The surface this nanobody covers is a patch of β-strands, bordered by loops and a helix, on the glucose-specific IIA component of the PTS system from Bacillota.

Target sequence: MFGLFKKKEVIKEVMVNAICEGLVVPIEQVPDRVFANKTLGDGVGFILDQDTIFAPCDGEIIMLAGTYHALGLRLKNGAEILIHIGLDTVYLNGQGLKPKVKKGDFVKQGQQLLEIDRRLMKEKKIDLTTPLLLTTNEEYRLTMIKNNGTVNIIHEPILKIERI

Starting nanobody: EVQLVESGGGLVQPGGSLTLSCAASGFTFEYAAMAWYRQAPGKKRELVAGINMFLFPVYMDSVKGRFTISRDNAKNSVYLQMNSLRAEDTAVYYCARMNTLITFEYETVSSWGQGTLVTVSS

The predicted pose of the binder on its target:
Amino acid sequence: MFGLFKKKEVIKEVMVNAICEGLVVPIEQVPDRVFANKTLGDGVGFILDQDTIFAPCDGEIIMLAGTYHALGLRLKNGAEILIHIGLDTVYLNGQGLKPKVKKGDFVKQGQQLLEIDRRLMKEKKIDLTTPLLLTTNEEYRLTMIKNNGTVNIIHEPILKIERI
Amino acid sequence: EVQLVESGGGLVQPGGSLTLSCAASGFTFEYAAMAWYRQAPGKKRELVAGINMFLFPVYMDSVKGRFTISRDNAKNSVYLQMNSLRAEDTAVYYCARMNTLITFEYETVSSWGQGTLVTVSS
């Protein structure tokens, strides 16, 4: 759908919706110092009540970690976001994480990105708090729409990312 | 002050191997996305390989299967293992620190090393 020249129609802002039913919390409340201190970027944490992570907006999958614990999405306005599934989940080596997408795929808001085996995660005592971060913060600004409270999946706006 | 110091370049015959190293200082290395770029005479500097804190590697098509990027956070170092070298791999190789976490676009390089020369010749 993207045009040959990205026409003068510059998309300045993109709404980023919830990735799952559950709770959204301020990034500062994610129980991992790297995320809470915004070392990797500003954003929110999701506390997940479902087994599936959904695309929060339209975009391109630009990274899927080999252990499936993190994925990167490029938005229509060129911003990049990181979704980090749970905390310390790199050490699962892919166990209990089943991607539904691959690098290079274009996704629509609400499309399934990844399935989580929550029974396994509970057994291994994995914290499934899932940060979503803007990682291109020099060129883009993040505005919080909702950073605390109960969220609905796929259509509830959580934050806005706009080109500076 | 950010410093990136490459080593390991040299002269090698086609089909040979080299390991490049980049020692980094002046920033929190373990969170940085790091890359190797190269520049042959008369050509633009091009991405060879990149690796981020999630150990997600990318490679240019012509080096896939022959080159391996890796990092050692304890030594603040990034490496490029180059196997099955070809004459077309002759270039100055540059270590680069990115200002983004995920991708390795030239425009997002924040710091460059001085480079190390790799010559592949009979």

All structures and binding effects here are computed, not measured. Each step ranks a variant against the parent sequence, meaning the best design so far. Swaps are always in the binder, whose numbering is sequential rather than following an antibody scheme.

## Step 1: F54L

F54L replaces an aromatic ring in CDR2 with a smaller aliphatic group. The starting design cannot be placed reliably on the target, so F54 has no assignable contacts. After the swap, the binder is predicted to bind more loosely. Its placement is also uncertain, leaving no structural explanation.

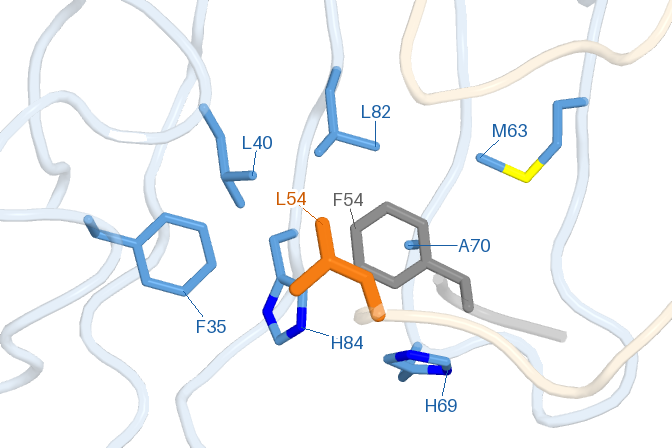
F54L near target M63, A70 and L82, with the old side chain gray, the new one orange and target residues blue. These views use one predicted model apiece and draw its polar contacts as dashes; a bond that most other predictions lack is treated as absent in the text.

## Step 2: T100S+I102F

Both positions lie in CDR3, again without reliable contacts to start from. If the binder carries T100S+I102F, it is expected to bind far more strongly.

A defined pose appears. S100 hydrogen-bonds to target E80, and F102 lies against target I62, M63, G72, E80, I81 and L82. A flat ring plausibly suits these strands, where glycine leaves room among hydrophobic neighbours, though this step cannot divide the credit. Both swaps enter the parent sequence.

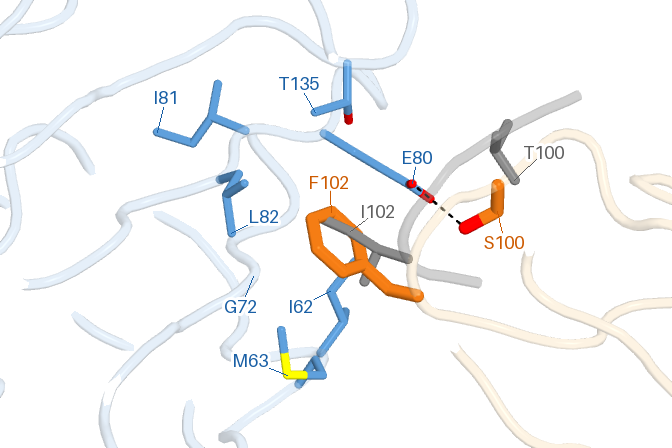
T100S+I102F with target I62, M63, G72, E80, I81, L82 and T135.

## Step 3: E30R

E30R reverses the charge of a CDR1 residue that has no lasting contact with the target. The prediction: a worse binder. Arginine finds no steady partner either, and although binder F102 gains target T135, the contacts do not explain the loss. E30 stays.

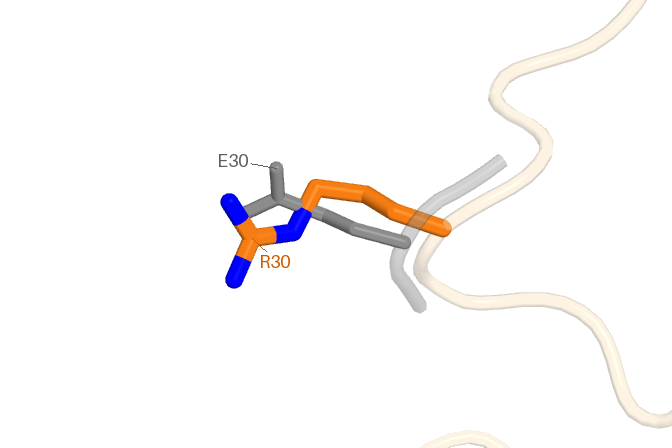
E30R, with no target residue near enough to draw.

## Step 4: Y31F+V58E

In CDR1, Y31 rests on target V34, T39 and L40, while V58 in CDR2 only grazes target K103. After Y31F+V58E, the modelled binder likely binds tighter.

F31 keeps the same neighbours without the hydroxyl, and E58 forms a salt bridge with target K103. Either the charge pair or the less polar ring could be responsible. Both are carried forward.

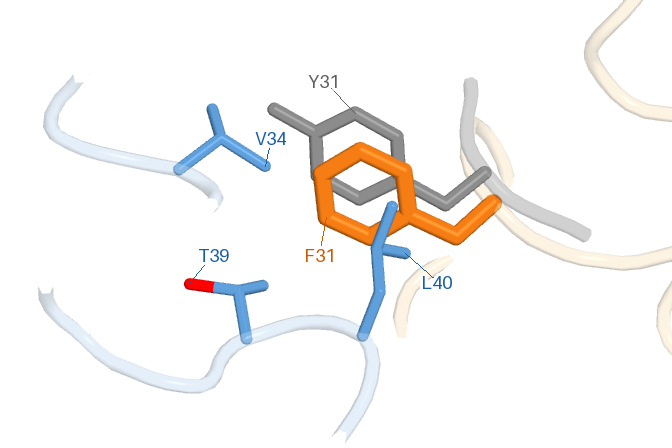
Y31F beside target V34, T39 and L40.

## Step 5: F102W

F102W enlarges the ring seated on the target strands around I62, G72 and L82. With this swap, the binder is predicted to bind far less strongly. It no longer has a dependable pose, which suggests that the indole is too bulky for the space. F102 remains.

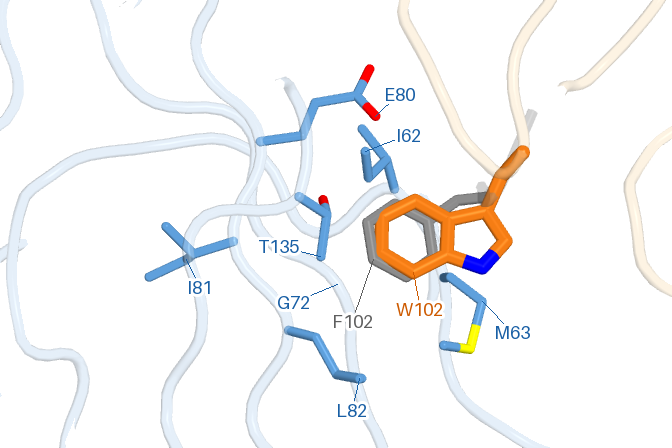
F102W among target I62, M63, G72, E80 and L82.

## Step 6: N52Q

N52Q adds a methylene to a CDR2 amide that just brushes target M63. The computed result: a much worse binder. Glutamine makes the same glancing contact, while binder F56 settles against target A65 and G66. The loop may shift unfavourably, but the contacts hardly account for so large a loss. N52 is kept.

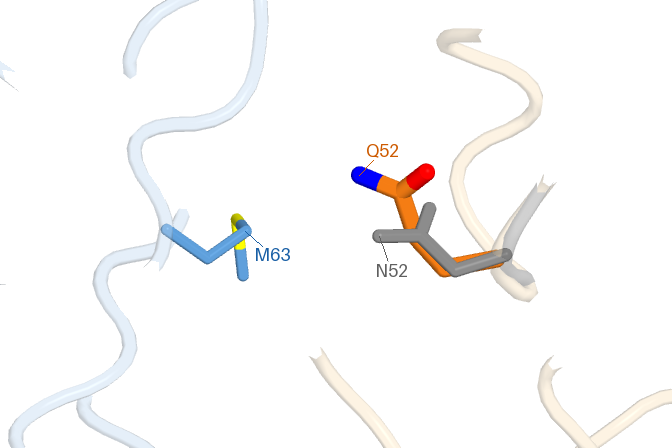
N52Q next to target M63.

## Step 7: S100N

S100N puts an amide in place of the hydroxyl that hydrogen-bonds to target E80. After this swap, binding is expected to be looser. N100 scarcely reaches that carboxylate, and the lost bond probably outweighs a new contact between binder F56 and target G66. Serine stays.

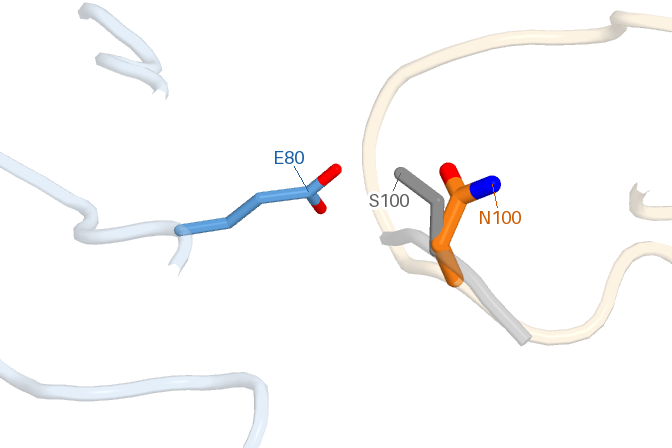
S100N beside target E80.

## Step 8: T103N

T103, in CDR3, leans on target I62. If it becomes asparagine, the binder is predicted to hold the target far less strongly. The pose becomes uncertain. Threonine's branched, methyl-bearing side chain may both suit the isoleucine and steady the loop, so losing it could cost twice. The swap is dropped.

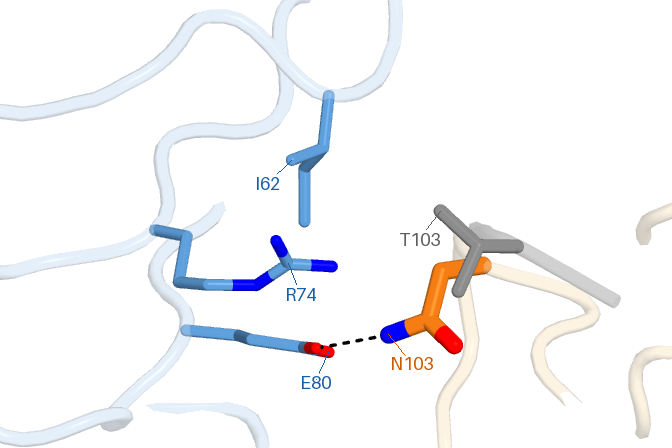
T103N with target I62, R74 and E80.

## Step 9: F56V

F56V shrinks a CDR2 side chain that only skims target L64, G66 and K103. The modelled outcome: a better binder. Valine nestles against target M63 and A65, apparently fitting closely where the ring could not. V56 joins the parent sequence.

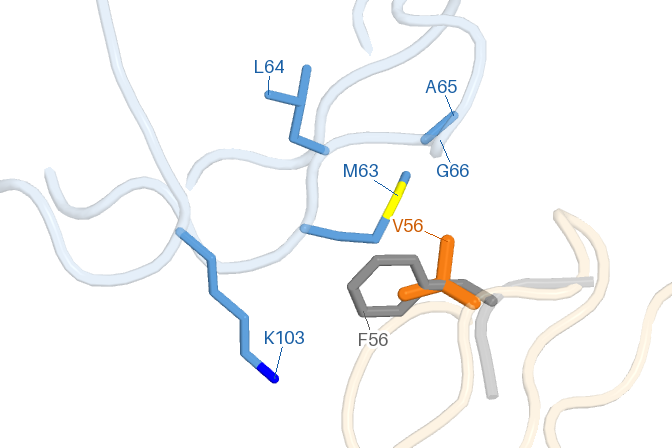
F56V with target M63, L64, A65, G66 and K103.

## Step 10: L101Y

L101, in CDR3, touches the target loop residues L40 and T135. After L101Y, the binder is computed to bind more loosely. Tyrosine keeps both partners and binder F102 gains target T135, but binder F31 loses target V34. The extra bulk may nudge CDR1 away from the helix. Leucine is retained.

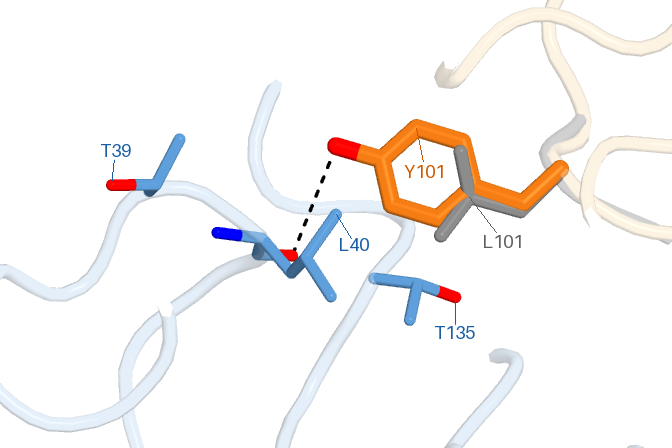
L101Y near target T39, L40 and T135.

## Step 11: F102V

F102V removes the ring that spans the target strands from I62 to L82. Edited this way, the binder is expected to bind much less strongly. Valine reaches only target I62 and M63. It probably leaves the site underfilled, and a new hydrogen bond from binder T103 to target E80 does not compensate. The parent sequence stands.

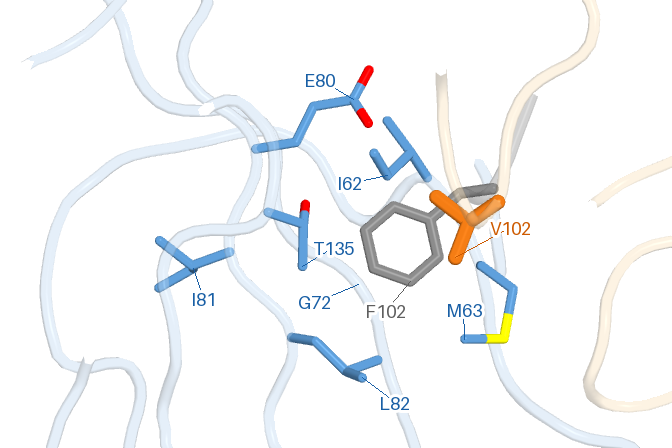
F102V among target I62, M63, G72, E80 and L82.

## Step 12: F54I+L101Q

In the parent sequence, F54 sits against target M63, A70 and L82, and L101 against target L40 and T135. The prediction for F54I+L101Q: a far worse binder. No reliable pose remains. Losing a ring and making a hydrophobic position polar could each weaken the packing, and their effects cannot be separated. Neither is kept.

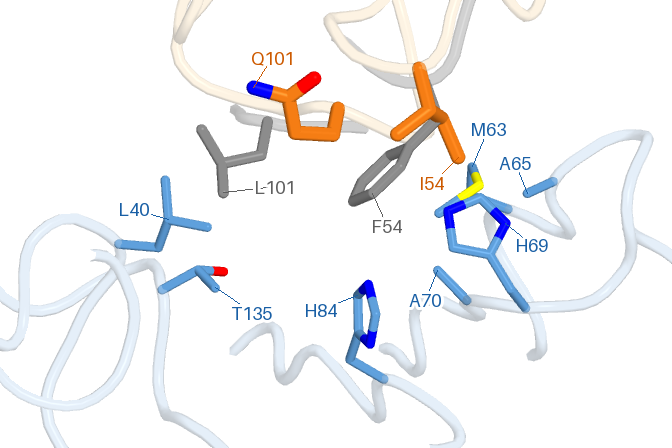
F54I+L101Q laid onto the parent sequence's pose, near target L40, M63, A70 and T135.

## Step 13: P57T

P57 in CDR2 makes no persistent contact with the target. After P57T, the binder is predicted to bind tighter. Threonine makes none either, so the contacts offer no explanation; removing proline may let the backbone position binder V56 and E58 more comfortably. T57 is carried forward.

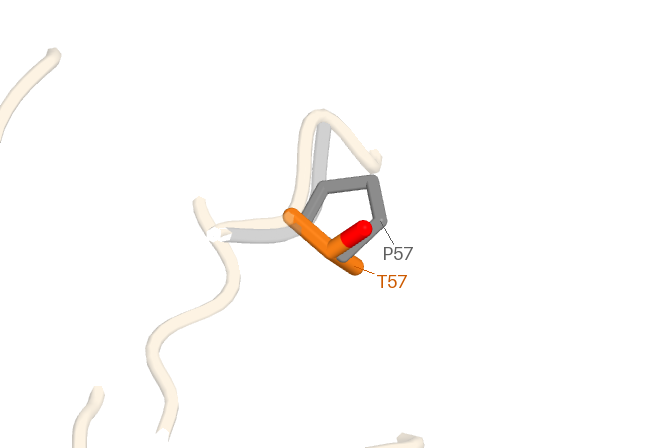
P57T, with no target residue within drawing range.

## Step 14: S100K

S100K exchanges the serine bonded to target E80 for a long, positively charged side chain. With lysine here, the binder is expected to bind about as strongly. K100 forms a salt bridge with target E80 and lies along target T136. The cost of ordering and desolvating lysine may cancel those gains. The parent sequence keeps serine.

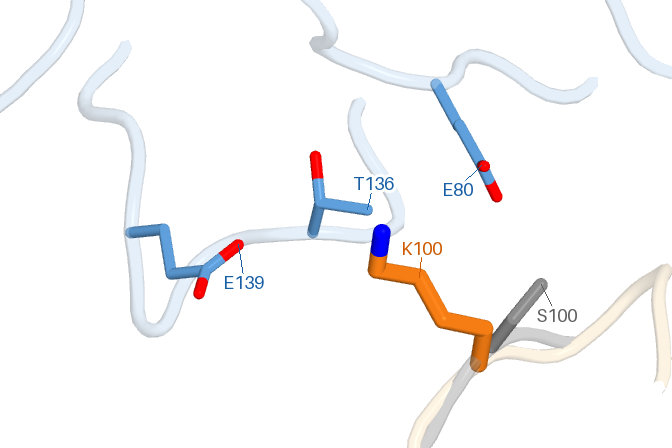
S100K with target E80, T136 and E139.

## Step 15: F54L+F102I

These swaps remove two rings, F54 from target M63, A70 and L82, and F102 from the adjoining strand surface. The computed verdict: a much worse binder.

L54 now meets target L40, L82 and H84, while I102 retains only target M63. Binder M53 gains target V34, but binder F31 loses target V34 and L40, and binder L101 loses target T135. The interface seems to slip without its rings, though neither swap can be blamed alone. Both are dropped.

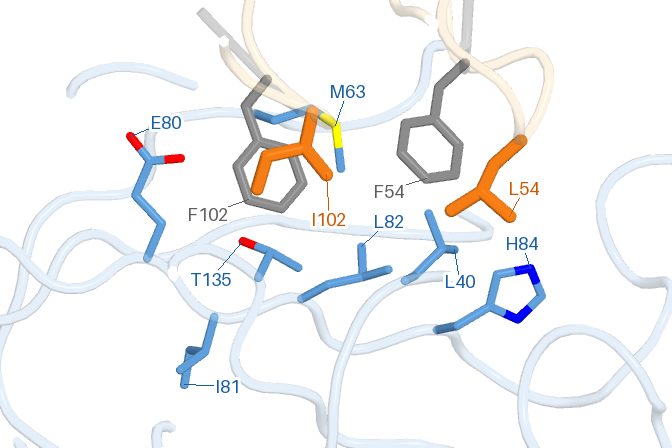
F54L+F102I with target L40, M63, E80, L82, H84 and T135.

## What this surface favors

The top-ranked variant carries Y31F+F56V+P57T+V58E+T100S+I102F and is predicted to bind far better than the start, with a well-defined interface.

Final nanobody: EVQLVESGGGLVQPGGSLTLSCAASGFTFEFAAMAWYRQAPGKKRELVAGINMFLVTEYMDSVKGRFTISRDNAKNSVYLQMNSLRAEDTAVYYCARMNSLFTFEYETVSSWGQGTLVTVSS

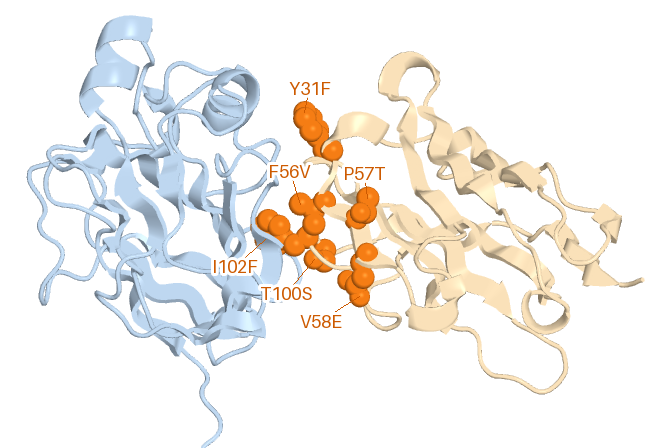
The final complex, target pale blue and binder pale orange, with side chains that differ from the start as orange spheres.

The predictions favor a hydrophobic centre, with binder F54 and F102 over target M63 and L82. At 102, phenylalanine does far better than larger tryptophan or smaller valine. Around that centre, binder F31, M53 and L101 cover target L40, compact V56 fits by target A65, and T103 rests on target I62.

Polar binder residues match the target's charges: E58 with target K103, E105 with target R74, and serine or lysine at 100 with target E80. The predictions also prefer threonine to proline at binder position 57. They argue against making the central rings aliphatic, lengthening N52, or placing asparagine at 100 or 103, tyrosine at 101 or arginine at 30.